# Mutations in a nanobody designed against an AsnC family protein

The target was an AsnC family protein from an uncultured bacterium.

Target sequence: MEKERIICGYHTLINWDNTSEEKVSALIEVKVTPQRGMGFDKLAERIYQYSEVNALYLMAGGFDFMVIIEGKTMRQVAQFVSDKLAPLDSVLSTATHFVLKKYKDHGTVLSDEIQDERMLITP

Starting nanobody, numbered sequentially rather than by an antibody scheme: EVQLQASGGGLVQAGGSLRLSCAASRSLLSLYLMGWYRQAPGKQRELVASIFDDDETTYPDSVKGRFAISRDNAENTVYLQMNSLKPEDTAVYYCNTMTLNMRDFWGQGTQVTVSS

The predicted pose of the binder on its target:
Amino acid sequence: MEKERIICGYHTLINWDNTSEEKVSALIEVKVTPQRGMGFDKLAERIYQYSEVNALYLMAGGFDFMVIIEGKTMRQVAQFVSDKLAPLDSVLSTATHFVLKKYKDHGTVLSDEIQDERMLITP
Amino acid sequence: EVQLQASGGGLVQAGGSLRLSCAASRSLLSLYLMGWYRQAPGKQRELVASIFDDDETTYPDSVKGRFAISRDNAENTVYLQMNSLKPEDTAVYYCNTMTLNMRDFWGQGTQVTVSS
Repeated sequence: MEKERIICGYHTLINWDNTSEEKVSALIEVKVTPQRGMGFDKLAERIYQYSEVNALYLMAGGFDFMVIIEGKTMRQVAQFVSDKLAPLDSVLSTATHFVLKKYKDHGTVLSDEIQDERMLITP
Repeated sequence: EVQLQASGGGLVQAGGSLRLSCAASRSLLSLYLMGWYRQAPGKQRELVASIFDDDETTYPDSVKGRFAISRDNAENTVYLQMNSLKPEDTAVYYCNTMTLNMRDFWGQGTQVTVSS
């Protein structure tokens, strides 16, 4: 079942809704100018080095990168976009989507409601 | 769906002042964050001032104390007052907004040239 897999790391999933903090998760769409050769990889390297970035994906479709930020306030996310993403020469536009509620994340159910135990226990 | 029109650029001598204006096509009360950016030839674009919907402002060290962002909700206009201008401030200046639904929109640039 886990044959052939290489474990890349571990992280703690935090349900910020159960804290007194106004922390959110944000999904940021980034559109960039057309890139040649290693242009996407070089731009990605500039973005993922920011400590705010929890995940960065190169996307197919209507935008080029998805930037994921966790455990920040809405203002902190807006400040990140304006300080770090918007100044990049290749960035044409961004759109930020705040997560209102996480029901399930990385295979883990985060709901406060009692659910079918098989769903809660299954990894 | 937000149109921004920047104006007020021009030629000024070092030590001088300019005030830039950014007129928005809709109420500033519907906007979360307004910002001014600049880009000099061959340089990366940089944020030089921002103002949140509660009037909190931020500035990078390179302009702090010389530049001031403000807004006039009645005129739907955001201003950048630039004082003690230096040749290094020469750039195209852009205004930008982030709406309450967190989409960004850019205005056209206005040229600022500071001669020595």

All structures and effects were computed, not measured, with each outcome drawn from a comparison of predicted interfaces.

## 1. D54→L

The predicted affinity conferred by D54→L, in CDR2, fell far below that of the starting design. D54 had formed a salt bridge with target R75, and the mutant could not be placed reliably. Leucine carries no charge, so losing this pairing was a plausible cause.

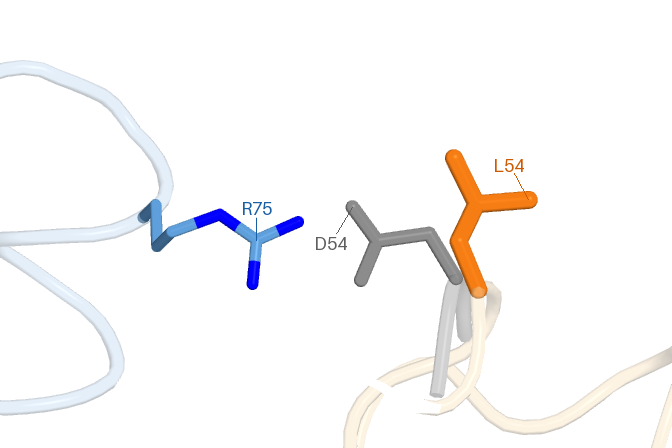
D54→L beside target R75, with the old side chain gray, the new one orange and the target residue blue. Throughout, dashed lines are the polar contacts of just the one model drawn; the text counts only contacts that most of the models share.

## 2. E56→D

The E56→D variant was modelled to engage the target about as strongly as the working design, still the starting sequence. In CDR2, E56 only grazed target R75, whereas the shorter aspartate formed a salt bridge with it. The added contact brought no evident benefit, and glutamate was retained.

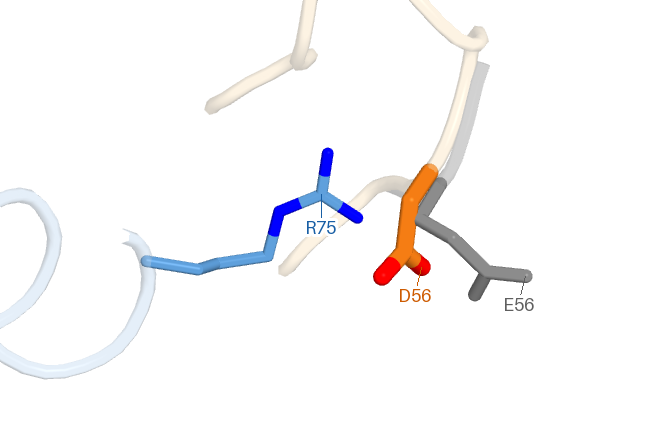
E56→D with target R75.

## 3. S50→A

S50→A, in CDR2, was predicted to reduce affinity relative to the working design. S50 had made only marginal contact with target Q79, and the candidate's placement was uncertain. The missing hydroxyl may have mattered within the nanobody, but the contacts did not explain the decline.

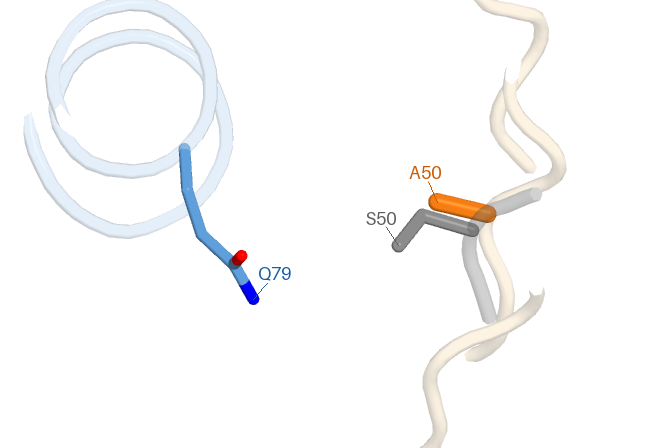
S50→A with target Q79.

## 4. D104→T

The computed affinity conferred by D104→T, in CDR3, exceeded that of the working design, and the mutation was carried forward. Aspartate had rested against target strand residues S93 and T94, hydrogen bonding to both the side chain and backbone of T94. Threonine gave up the packing, kept both bonds and added a backbone-to-backbone bond with T94. Binder Y37 also gained a hydrogen bond to target S82. Being β-branched, threonine favors an extended backbone, which may have helped CDR3 pair with the strand.

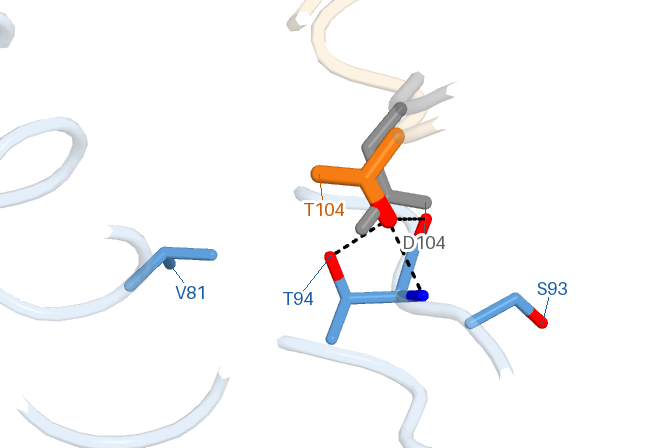
D104→T with target V81, S93 and T94.

## 5. Y32→M/D53→P

The Y32→M/D53→P variant was predicted to bind far less strongly than the working design. Y32, in CDR1, had packed against target helix residue A78, while D53, in CDR2, had formed a salt bridge with target R75. No dependable binding mode emerged. Loss of the ring, loss of the charge or proline's constraint on the loop could each have contributed.

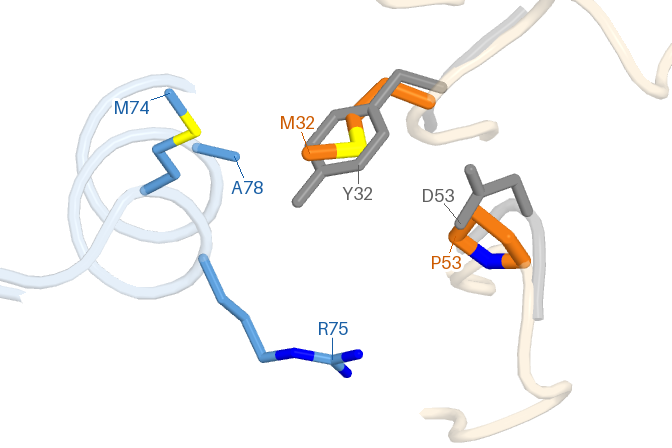
Y32→M/D53→P with target M74, R75 and A78.

## 6. F52→W/T58→N

F52→W/T58→N, both in CDR2, was predicted to enhance affinity, and this candidate became the working design. F52 had lain against target R75 and Q79, and tryptophan reached A78 as well. T58 had brushed target Q79, whereas asparagine made no persistent contact. Broader coverage of the helix by the larger ring was a reasonable explanation, although neither mutation was tested alone.

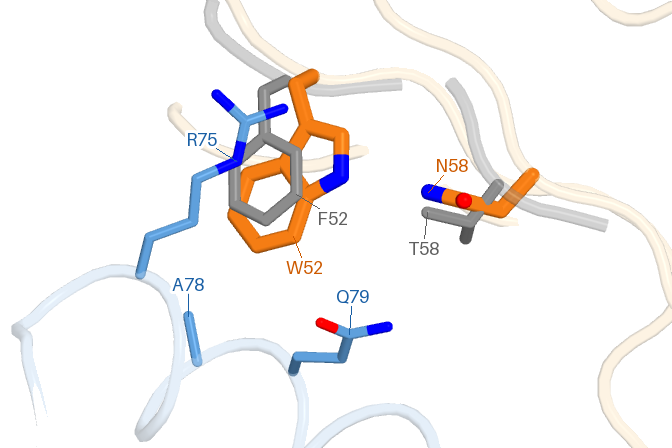
F52→W/T58→N with target R75, A78 and Q79.

## 7. Y32→N/M102→F

The expected affinity conferred by Y32→N/M102→F trailed that of the working design by a wide margin. Y32 had by then packed against target M74 and A78, and asparagine held neither contact. In CDR3, F102 preserved methionine's contacts with target M74, T96 and F98, including the backbone bond to T96, but lost A78. Binder W52 gained a hydrogen bond to target Q79. Reduced packing around A78, at either mutated position, may have outweighed that gain.

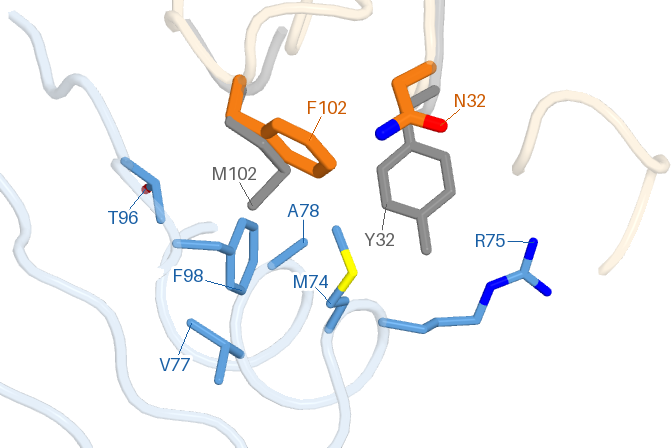
Y32→N/M102→F with target M74, R75, V77, A78, T96 and F98.

## 8. Y32→G/L100→R

The Y32→G/L100→R variant engaged the target much less strongly in the prediction than the working design did, and its orientation was unresolved. Glycine removed the ring that had covered target M74 and A78. Arginine put a positive charge in CDR3, where leucine had skimmed target M74. Lost packing or repulsion from target R75 might have been responsible.

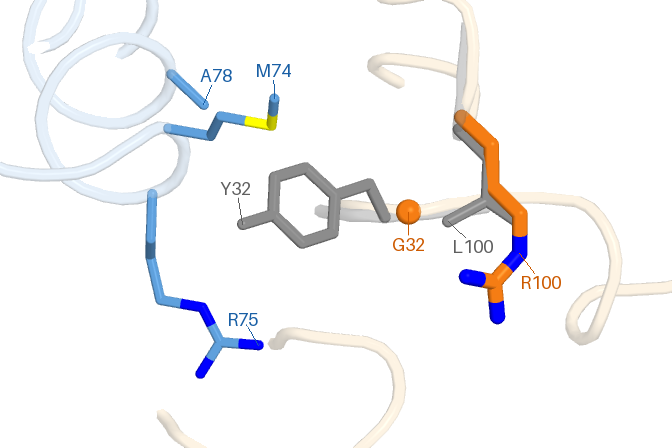
Y32→G/L100→R with target M74, R75 and A78.

## 9. Y32→I/M98→N

Y32→I/M98→N was predicted to reduce affinity sharply and yielded no trustworthy complex. In CDR3, M98 had packed against target A78 and V81, a nonpolar patch probably ill suited to asparagine. Isoleucine kept binder position 32 hydrophobic but lacked tyrosine's reach. As with the earlier replacements of Y32, the second mutation obscured its individual contribution.

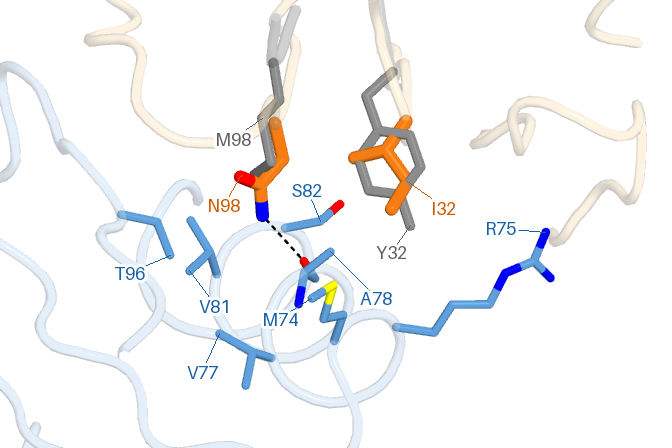
Y32→I/M98→N with target M74, R75, V77, A78, V81, S82 and T96.

## 10. L100→V

The modelled affinity conferred by L100→V roughly equalled that of the working design, which was left unchanged. Leucine had scarcely reached target M74, and the smaller valine made no lasting contact. This CDR3 side chain therefore appeared to contribute little direct packing.

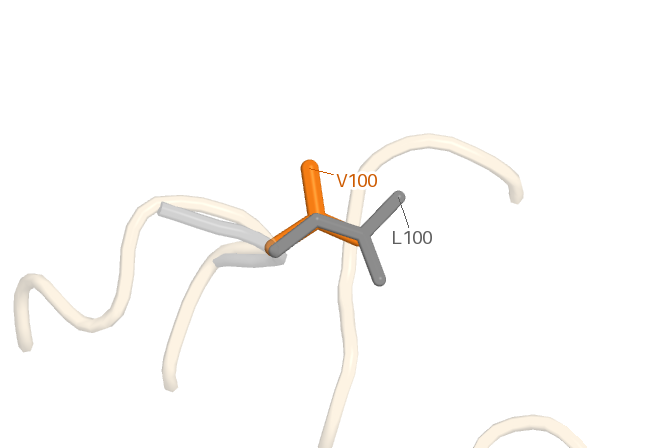
L100→V, with no target residue near enough to be drawn.

## 11. E56→Y/T104→I

The E56→Y/T104→I variant was computed to bind far more weakly than the working design and could not be positioned with confidence. By this stage E56 formed a salt bridge with target R75, which tyrosine could not reproduce. Isoleucine retained the β-branching of T104 but had no hydroxyl to offer target T94. Either polar loss could have accounted for the result.

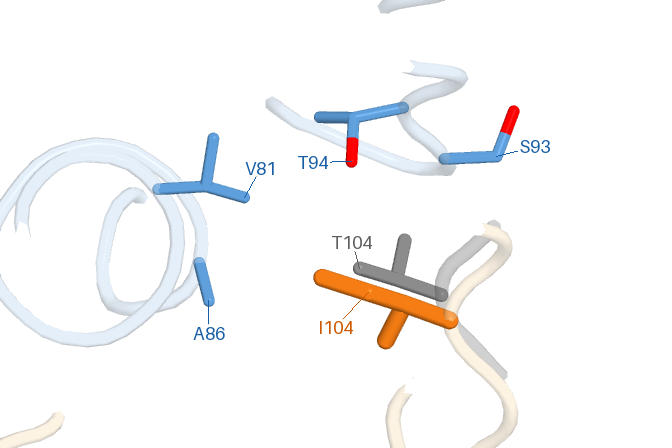
T104→I with target V81, A86, S93 and T94.

## 12. T104→Q

T104→Q, compared with the working design, was predicted to reduce affinity greatly. Glutamine kept one hydrogen bond to target T94 and packed against target V81, but both bonds to the T94 backbone disappeared. Polarity alone thus seemed insufficient, and the position appeared to suit a short side chain compatible with close strand pairing.

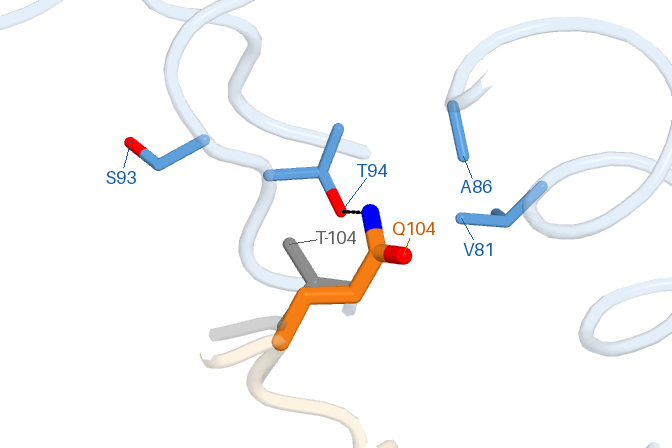
T104→Q with target V81, A86, S93 and T94.

## 13. M98→I/L100→N

The predicted affinity conferred by M98→I/L100→N surpassed that of the working design, and both CDR3 mutations were kept. Isoleucine packed against target A78 and V81, as methionine had, while asparagine lost leucine's slight contact with target M74. These contacts did not explain the gain. A less flexible side chain at 98 or a polar one at the peripheral position 100 might have helped.

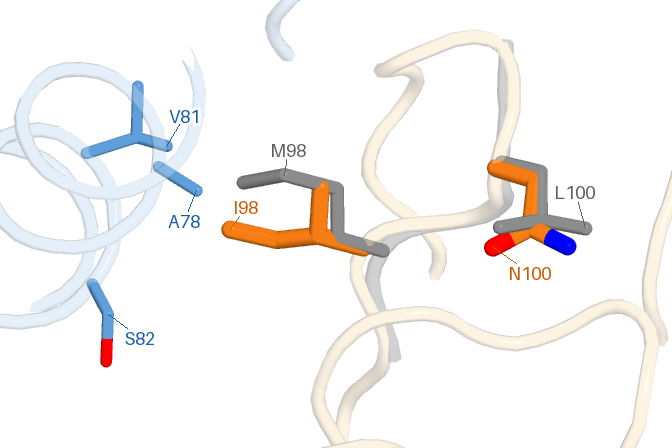
M98→I/L100→N with target A78, V81 and S82.

## 14. N96→G/R103→S

The N96→G/R103→S variant was expected to engage the target far less strongly than the working design. In CDR3, glycine lost the faint contact of N96 with target A86. R103 had packed against target A95, whereas serine only grazed T94 and A95. Binder I98 gained packing with target S82, but binder Y37 lost a hydrogen bond to that residue. Poorer strand packing or a more flexible CDR3 may have been the cause.

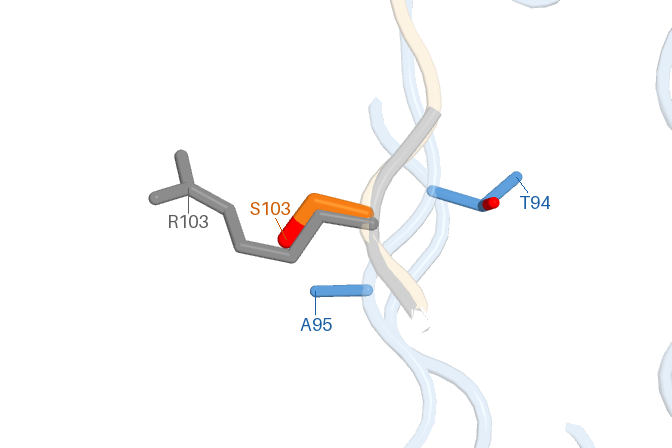
R103→S with target T94 and A95.

## 15. L33→I/N101→K

L33→I/N101→K was predicted to lower affinity relative to the working design. In CDR1, L33 had lightly touched target A78 and S82, and isoleucine packed more fully against A78. Binder I98, however, exchanged its contact with A78 for one with S82. In CDR3, lysine remained as marginal to target T96 as asparagine had been. The rearranged packing may have been unfavorable, though an effect of the added charge could not be excluded.

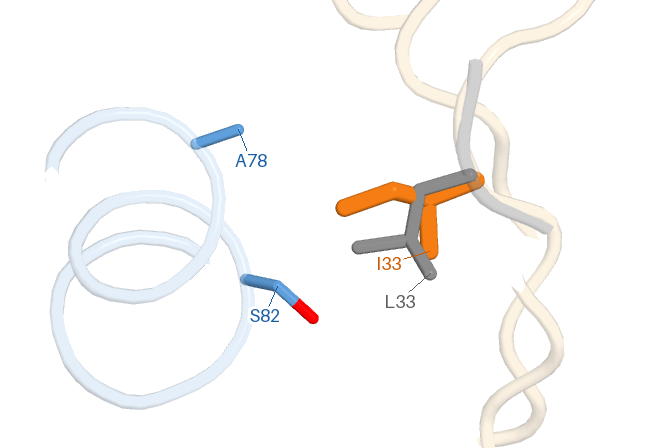
L33→I with target A78 and S82.

## 16. W52→E

The computed affinity conferred by W52→E lagged far behind that of the working design, and no reliable binding geometry was found. This CDR2 tryptophan had spanned target R75, A78 and Q79. Although glutamate could in principle pair with R75, the result suggested that a broad aromatic surface mattered more here than another negative charge.

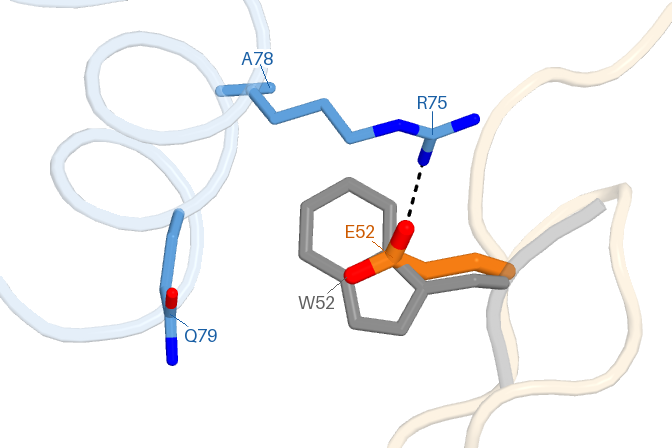
W52→E with target R75, A78 and Q79.

## Final design and target preferences

The best design was candidate 13, carrying F52→W/T58→N/M98→I/L100→N/D104→T. Its predicted affinity far exceeded that of the starting nanobody, and its interface was modelled with moderate confidence.

Final sequence: EVQLQASGGGLVQAGGSLRLSCAASRSLLSLYLMGWYRQAPGKQRELVASIWDDDETNYPDSVKGRFAISRDNAENTVYLQMNSLKPEDTAVYYCNTITNNMRTFWGQGTQVTVSS

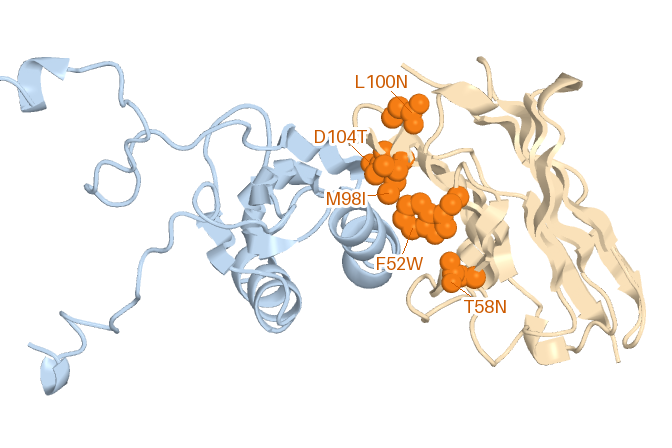
The final complex, with the target pale blue, the binder pale orange and side chains that differ from the start as orange spheres.

Against the target helix spanning R75 to V81, the predictions favored aromatic and hydrophobic packing by binder Y32, W52 and I98, with acidic D54 and E56 pairing with target R75. Along the target strand from T94 to F98, they favored backbone pairing through binder M102 and T104, packing by M102 and R103, and a short, hydroxyl-bearing side chain at 104. Framework residues Y37, Q39, Q44, R45 and W106 completed the interface, mainly around target S82 and the loop from A86 to V91, but were never varied.

The predictions disfavored leucine at binder position 54, alanine at 50, glutamate at 52 and glutamine at 104. Replacing Y32, making position 98 polar and shortening R103 also accompanied large predicted losses, although each was seen only alongside a second mutation.